User: The target is the competence protein CoiA from Lactobacillus, possibly a single domain of it. What site does this 90-residue minibinder cover?

Target: MYAALLNKELVLAVSEAGKVRENPAYLNQEVYRCPRCQKPVILVLSQKAEPFFKHYQAYRGLGEQEEHRQGKMLLKAALTAAGLNAKAEVPLADGALRADVLATPLLAFEVQCAPLSKGEFAHRHALYQAIGIKDVWLVGRRHFLGEKLKQTQLIFFRENRCWGSYYLEIHQEAGLIRLKYQIRQAPVSQTLLYRQVDFALDAEGIAALWHFRPLLPPPLADDWVKERDYLDQQLKEKSKLGQKLGELMYLAGYTVFTLPKEAFSTWRRPGEKSWLLKFLQQKTSP

Starting binder: MKIDFGLSEEEDKEFEKQFKEEFKDFDPNSKFYKLLYNRMKLAFSFMGNFTPEDDAEEALERFLKFVKSYSKEELEDYVAGDQLFLKRNQ

Structure prediction before any mutation:
Amino acid sequence: MYAALLNKELVLAVSEAGKVRENPAYLNQEVYRCPRCQKPVILVLSQKAEPFFKHYQAYRGLGEQEEHRQGKMLLKAALTAAGLNAKAEVPLADGALRADVLATPLLAFEVQCAPLSKGEFAHRHALYQAIGIKDVWLVGRRHFLGEKLKQTQLIFFRENRCWGSYYLEIHQEAGLIRLKYQIRQAPVSQTLLYRQVDFALDAEGIAALWHFRPLLPPPLADDWVKERDYLDQQLKEKSKLGQKLGELMYLAGYTVFTLPKEAFSTWRRPGEKSWLLKFLQQKTSP
Amino acid sequence: MKIDFGLSEEEDKEFEKQFKEEFKDFDPNSKFYKLLYNRMKLAFSFMGNFTPEDDAEEALERFLKFVKSYSKEELEDYVAGDQLFLKRNQ
């Protein structure tokens, strides 16, 4: 498309390209939007072809630095469009922190695309807590939640009474925030079950995010046989989990077939100690 | 009781009540007061899904006291779109 909205004004790609060529810093401004759907669009420049706008879609090979920059800009623009006084790159705690986006006086968003160690997370989180600011982490594609829990993802889980265990992803390519909520971990395995909903990075999507009140989830299907078979496989393969649980089972006098059914049917919060592990530790204690 | 993070009629009334008390030294007919009111209500409403709440009225009280800890001049800058800094934590 050859036209887009900038600050609610219709602009032509050829005119914007001219401004950018004269001053590359011009692109540090507000996000372009589609006149038809109001979703984010990017200006595509070439010396050999006419400039145009296209809907926000990350190129393969964009670095995590560019994903991070685009995510911050989209988030700030969406929060501003929703009426919040959002600011990007906010120095806090005497410069010990720089919030990616400060959405409210007491709420910061961190857009985390790069790898993050538990220690570095704990340090930054503690600094936010010390100054009374809630830190909410939106993860980039490296950290997107899949079917199976990864240990490096545990730091990004949050809890509230409405959403249960939840996980926030920023999909800058699609111009949306994905909320994964009511997250449960399988009784023995790392398998996750959750619901998800998408919120466009615009005024309506931000409003929908803060008003989102899901119904109570239906009960999880009881697939205890699959979890029992998983444990049996771990024991046979002598995996790290199989060795740990196998030792406790031996000491407590249990086999896979003599364990209580709860060992294979009790779903848990992500990263929580399993019912089985708690049961075996109680049986092998005093 | 927990806050449902939607804007209910009861939540609106409670916000107005506490805001008027906390900011009673400000002129309620000023453009600044009206803008501050709307911005703080929006900010508080937005935060609710991200903070666990034991008591909605206590959470609102803490939020408004934090906002009031800024000078009137700083709050005027916030309403004008300038960034609100947490000077007491710096």

Advisor: The site is a hydrophobic patch, including target Leu84, Pro105, Leu106, Leu107, Phe109 and Trp210, accompanied by polar residues such as Asn85, Lys87 and Arg213. Binder helix 2 makes most of the contacts, supported by helices 3 and 4. All structures and effects on binding described here are inferred by computation, not measured.

User: With the starting binder as the parent sequence, what does Tyr78Phe do?

Advisor: It is disfavored by the calculation and is dropped. Binder Tyr78, in helix 4, rests against target Asn85 and Pro105, and its backbone hydrogen-bonds to that asparagine. The mutant cannot be placed reliably on the target. The hydroxyl seems to matter, though a backbone bond does not explain why.

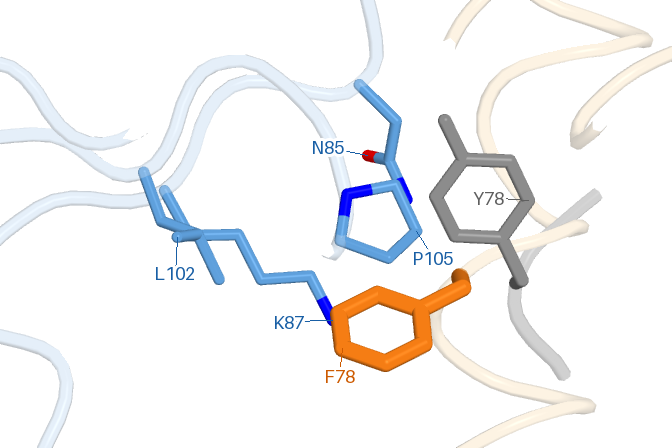
Tyr78Phe is shown with the old side chain gray, the new one orange, and target residues, including Asn85 and Pro105, blue. These views use one predicted model apiece and draw its polar contacts as dashes; a bond that most other predictions lack is treated as absent in the text.

User: What about Arg39Gln + Leu86Arg?

Advisor: This pair is expected to enhance affinity and becomes the parent sequence. In helix 2, Gln39 keeps the hydrogen bond to target Asn85 but loses the one to the Gly83 backbone. Binder Arg86 only grazes the target, while the backbone of binder Ser45 gains a bond to target Trp210. Neither substitution can be credited alone.

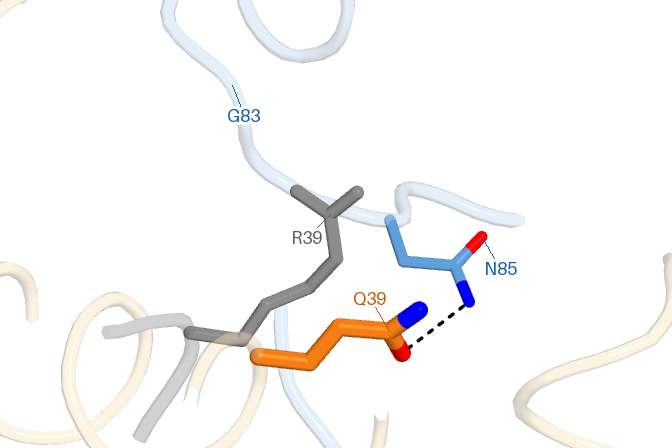
Arg39Gln is shown beside target Gly83 and Asn85.

User: And Gln39Thr?

Advisor: The calculation strongly disfavors it, so Gln39 stays. No dependable bound structure emerges. Threonine is also polar, but it is shorter and branched, so it may fail to reach target Asn85, and it generally suits a helix less well.

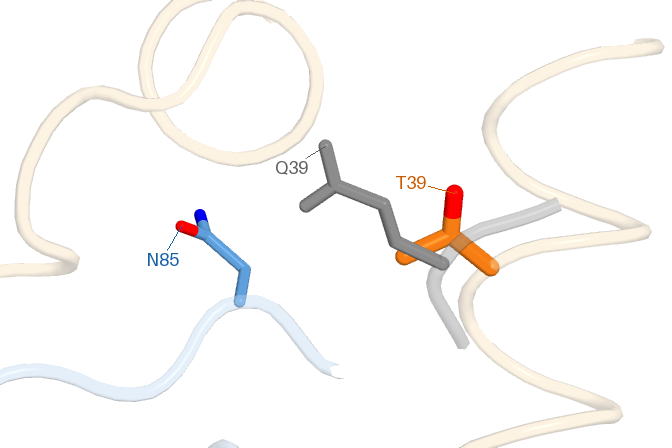
Gln39Thr appears with target Asn85.

User: How does Phe5Tyr + Tyr78Phe fare?

Advisor: It is expected to reduce affinity greatly, and neither substitution is kept. In the parent sequence, loop residue Phe5 lies against target Ala82, Ala207 and Trp210, while binder Tyr78 hydrogen-bonds with target Asn85 and Lys87. The mutant's placement is uncertain. Tyr78Phe is already disfavored alone, and a hydroxyl in the nonpolar surroundings of position 5 may add to the cost.

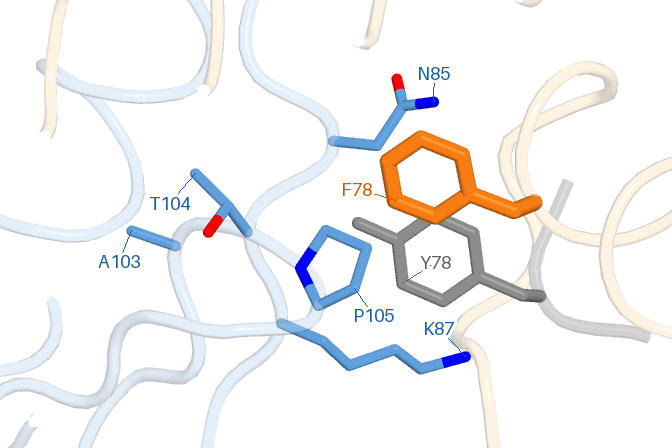
Tyr78Phe is drawn near target Asn85, Lys87 and Pro105.

User: What happens with Phe63Leu?

Advisor: This mutant is favored and carried forward. In helix 3, Phe63 contacts target Leu106, whereas Leu63 meets both Pro105 and Leu106. The binder shifts, its Gln39 gaining a bond to the target Gly83 backbone as its Ile3 and Phe5 leave target Ala207. The smaller hydrophobic side chain may let the helix settle better against the target loop.

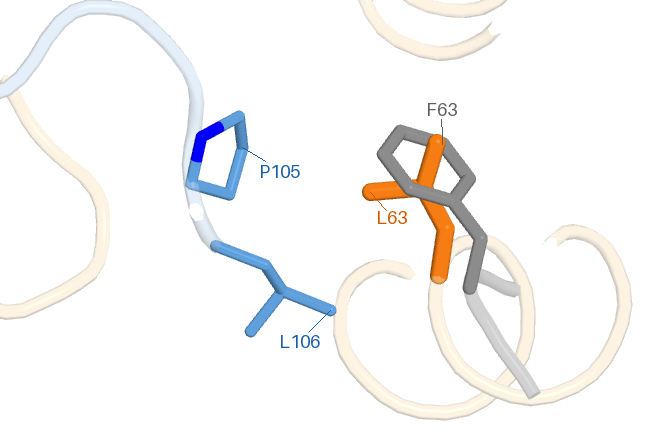
Phe63Leu is shown with target Pro105 and Leu106.

User: What of Asp82Phe + Arg86Leu?

Advisor: Affinity is expected to rise, and both enter the parent sequence, restoring the original Leu86. These helix 4 positions explain little directly: binder residue 82 trades faint contact with target Asn85 and Lys87 for faint contact with Gly83, and binder residue 86 has no lasting partner either way. The binder does move, however, and its Glu53 gains a salt bridge to target Arg161, which may contribute.

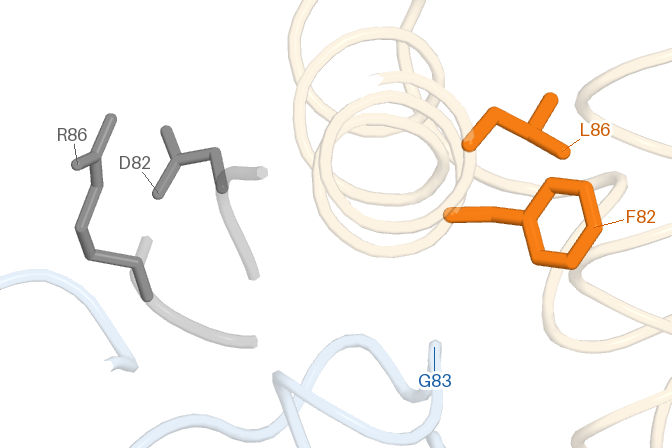
Asp82Phe + Arg86Leu is shown with target Gly83, the old binder overlaid on the new pose.

User: And Phe5Val + Glu53Leu?

Advisor: The pair is strongly disfavored and set aside. Binder Phe5 lightly brushes target Trp210 and His211 beforehand, and the mutant has no trustworthy placement. Leucine cannot form the salt bridge to target Arg161, a plausible cost that cannot be separated from the effect of Phe5Val.

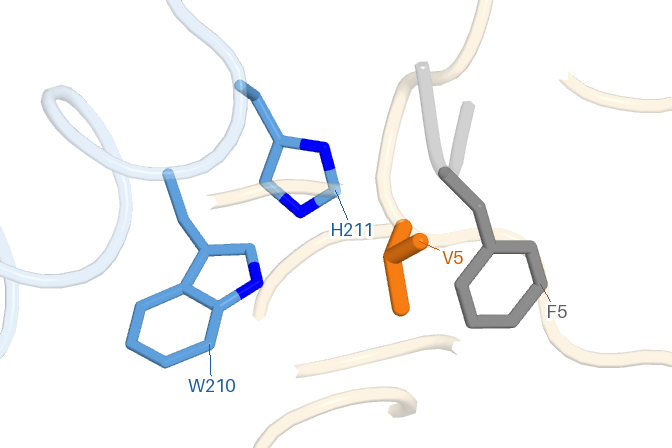
Phe5Val appears near target Trp210 and His211, with the old binder superimposed on the new pose.

User: What does Asn49Glu + Phe66Glu do?

Advisor: A large reduction in affinity is expected, so the parent sequence stands. Binder Asn49 hydrogen-bonds with target Asn160, Trp210 and Arg213, and Glu49 exchanges that network for a salt bridge to Arg213. In helix 3, Phe66 covers target Pro105 and Leu106, but Glu66 retains only Pro105. Either the lost bonds or a charge beside nonpolar residues could be responsible.

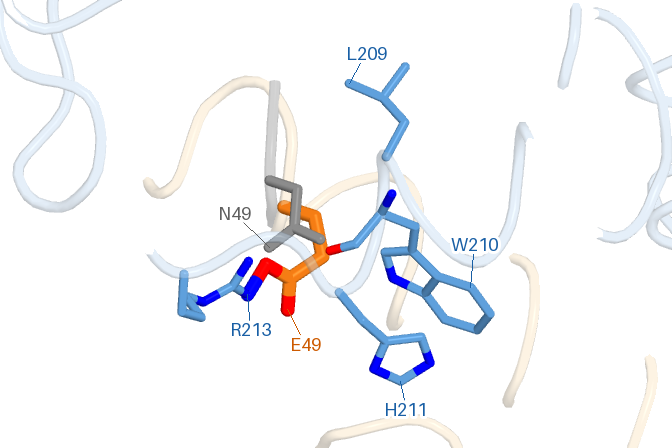
Asn49Glu is drawn with target Leu209, Trp210, His211 and Arg213.

User: How about Arg62Tyr + Phe82Gln?

Advisor: It is heavily disfavored and is not retained. Arg62, in binder helix 3, hydrogen-bonds to the backbone of target Gly132; tyrosine lies against Leu106 and Gly132 without that bond. Binder position 82 remains peripheral. The binder also shifts, drawing its Met47 off target Thr104 and Leu107, so the cost may partly lie in disturbed central packing.

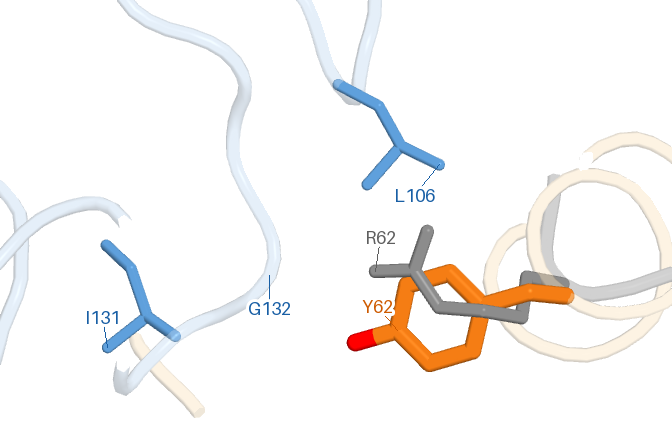
Arg62Tyr is shown beside target Leu106, Ile131 and Gly132.

User: And Phe66Met?

Advisor: This substitution is expected to reduce affinity sharply and is discarded. Flexible methionine may not reproduce the ring's fit on target Pro105 and Leu106, but the modelled complex is too uncertain to show new contacts.

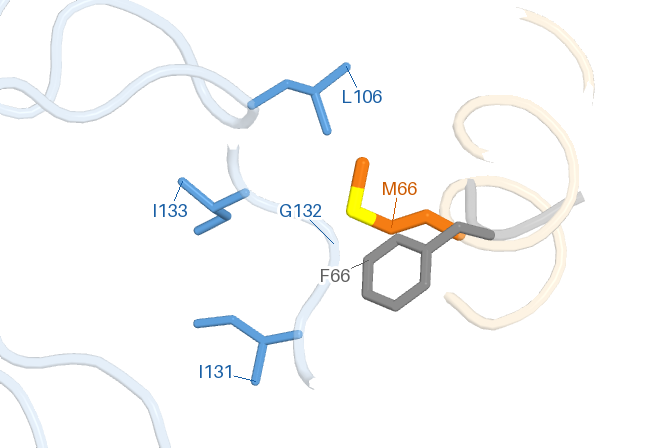
Phe66Met appears with target Leu106, Ile131, Gly132 and Ile133, the old binder overlaid on the new pose.

User: What is the effect of Gly6Gln?

Advisor: The calculation disfavors it by a wide margin, so glycine stays in this binder loop. Glutamine makes fuller contact with target His211, but the salt bridge from binder Glu53 to target Arg161 disappears, as does a bond from binder Asp77 to target Asn85. The loop may depend on glycine's backbone freedom.

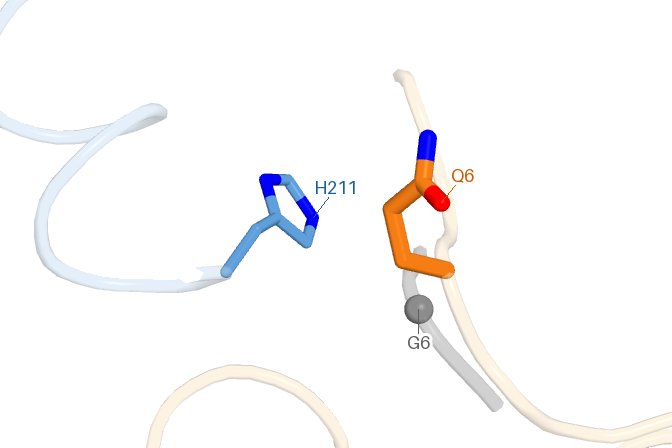
Gly6Gln is drawn next to target His211.

User: What about Thr51Ile + Phe66Val?

Advisor: The mutant is favored and becomes the parent sequence. Binder loop position 51 loses its contact with target Lys134, and binder Val66 only skims target Pro105 and Leu106. These diminished contacts do not account for the gain, but position 66 evidently need not be aromatic in this combination.

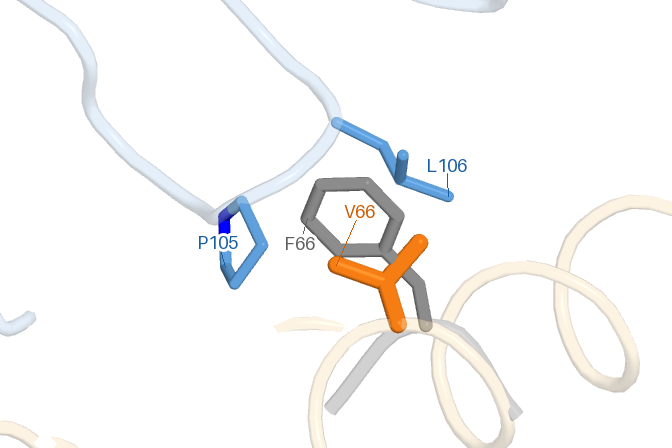
Phe66Val is shown with target Pro105 and Leu106.

User: How does Ala59Leu compare?

Advisor: Predicted affinity is essentially unchanged, and Ala59 is kept. Leucine turns a glancing contact between helix 3 and target Leu106 into fuller packing, apparently without net benefit.

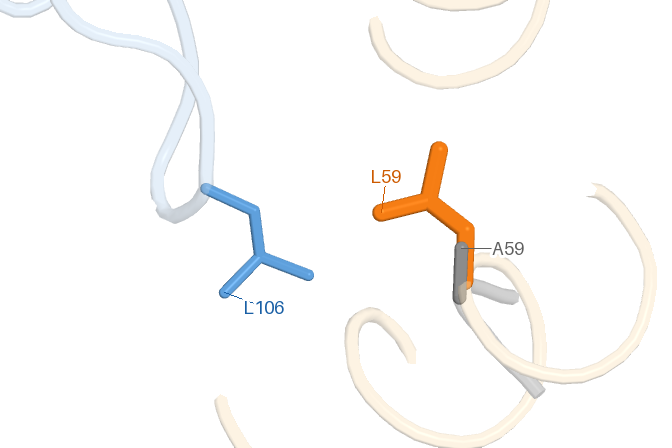
Ala59Leu appears beside target Leu106.

User: And Phe50Val + Arg62Lys?

Advisor: The pair is expected to reduce affinity, leaving the parent sequence as it is. Binder Phe50 nestles against target Leu107, Val136 and Trp163, whereas valine makes only marginal contacts. Binder Lys62 loses arginine's hydrogen bonds to the backbone of target Ile131 and Gly132. Each substitution preserves chemical class but changes shape and reach, and either could explain the decline.

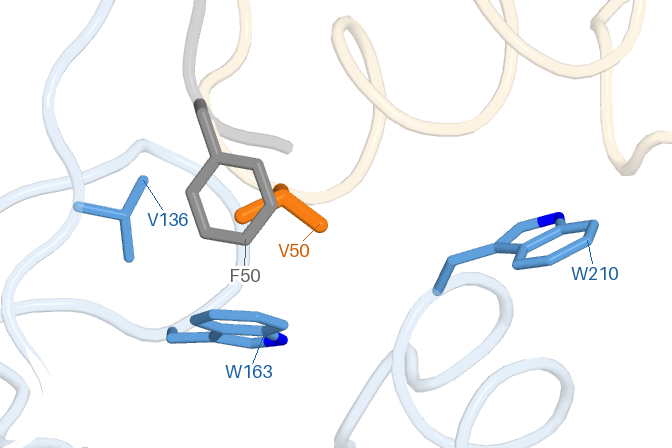
Phe50Val is drawn with target Val136, Trp163 and Trp210, the old binder superimposed on the new pose.

User: What does Asp77Gln + Phe85Asp do?

Advisor: The calculation strongly disfavors this mutant, and neither substitution is kept. In binder helix 4, Asp77 forms a salt bridge with target Lys87, whereas neutral Gln77 merely brushes target Asn85. Binder Phe85 rests on target Ala82 and Gly83, but aspartate there only grazes Thr80 and Leu84. Binder Ser45 also loses its hydrogen bond to target Trp210. The cost could come from the missing salt bridge, from replacing a nonpolar ring with a charge, or from both.

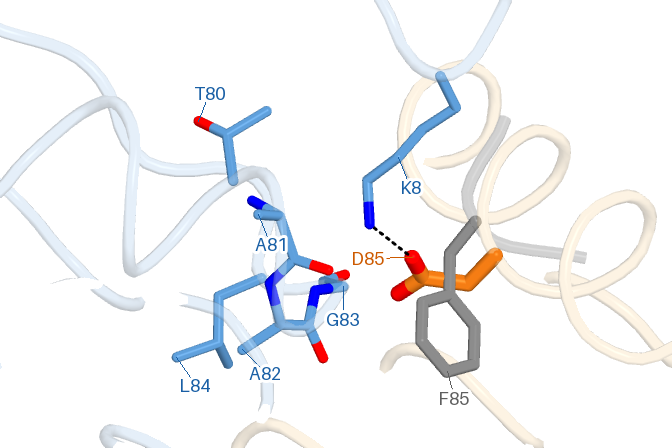
Phe85Asp is shown with target Thr80, Ala82, Gly83 and Leu84, the old binder overlaid on the new pose.

User: Which design is best overall?

Advisor: The calculation favors Arg39Gln + Thr51Ile + Phe63Leu + Phe66Val + Asp82Phe, placing it far above the start, with a confidently predicted interface.

Its sequence: MKIDFGLSEEEDKEFEKQFKEEFKDFDPNSKFYKLLYNQMKLAFSFMGNFIPEDDAEEALERLLKVVKSYSKEELEDYVAGFQLFLKRNQ

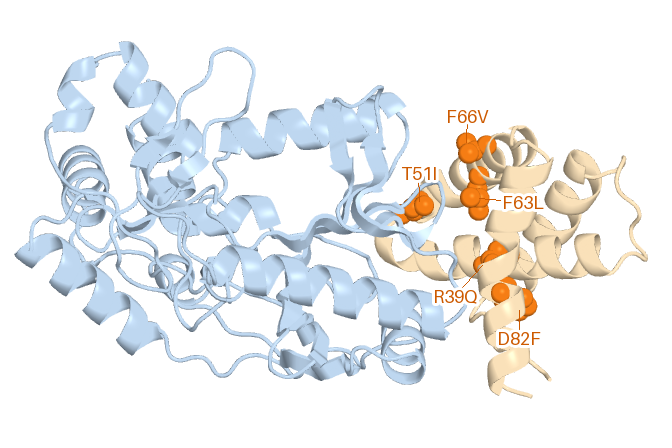
The whole complex is shown with the target pale blue, the binder pale orange, and side chains that differ from the start as orange spheres.

User: What does this target want from a binder?

Advisor: The predictions favor a hydrophobic face on helix 2, where binder Leu42, Ala43, Phe46, Met47 and Phe50 cover the patch around target Leu84, Leu107, Phe109 and Trp210. That reading rests mainly on contacts, since only Phe50 is varied here. Alongside it, leucine is preferred to phenylalanine at binder position 63, and tyrosine to phenylalanine at 78, both meeting target Pro105.

Around this core, the favored design has polar side chains matched to specific partners: binder Gln39 with the target Gly83 backbone, Asn49 with target Trp210 and Arg213, and Arg62 with the target Ile131 and Gly132 backbone. Binder Glu53 and Asp77 pair with target Arg161 and Lys87, respectively.

The predictions argue against threonine at binder position 39, glutamine in place of Gly6, and methionine at 66, although valine is accepted there together with Ile51. Paired substitutions also suggest, less certainly, avoiding a smaller residue at 50, a charge on the nonpolar patch, or removal of the surrounding hydrogen bonds and salt bridges.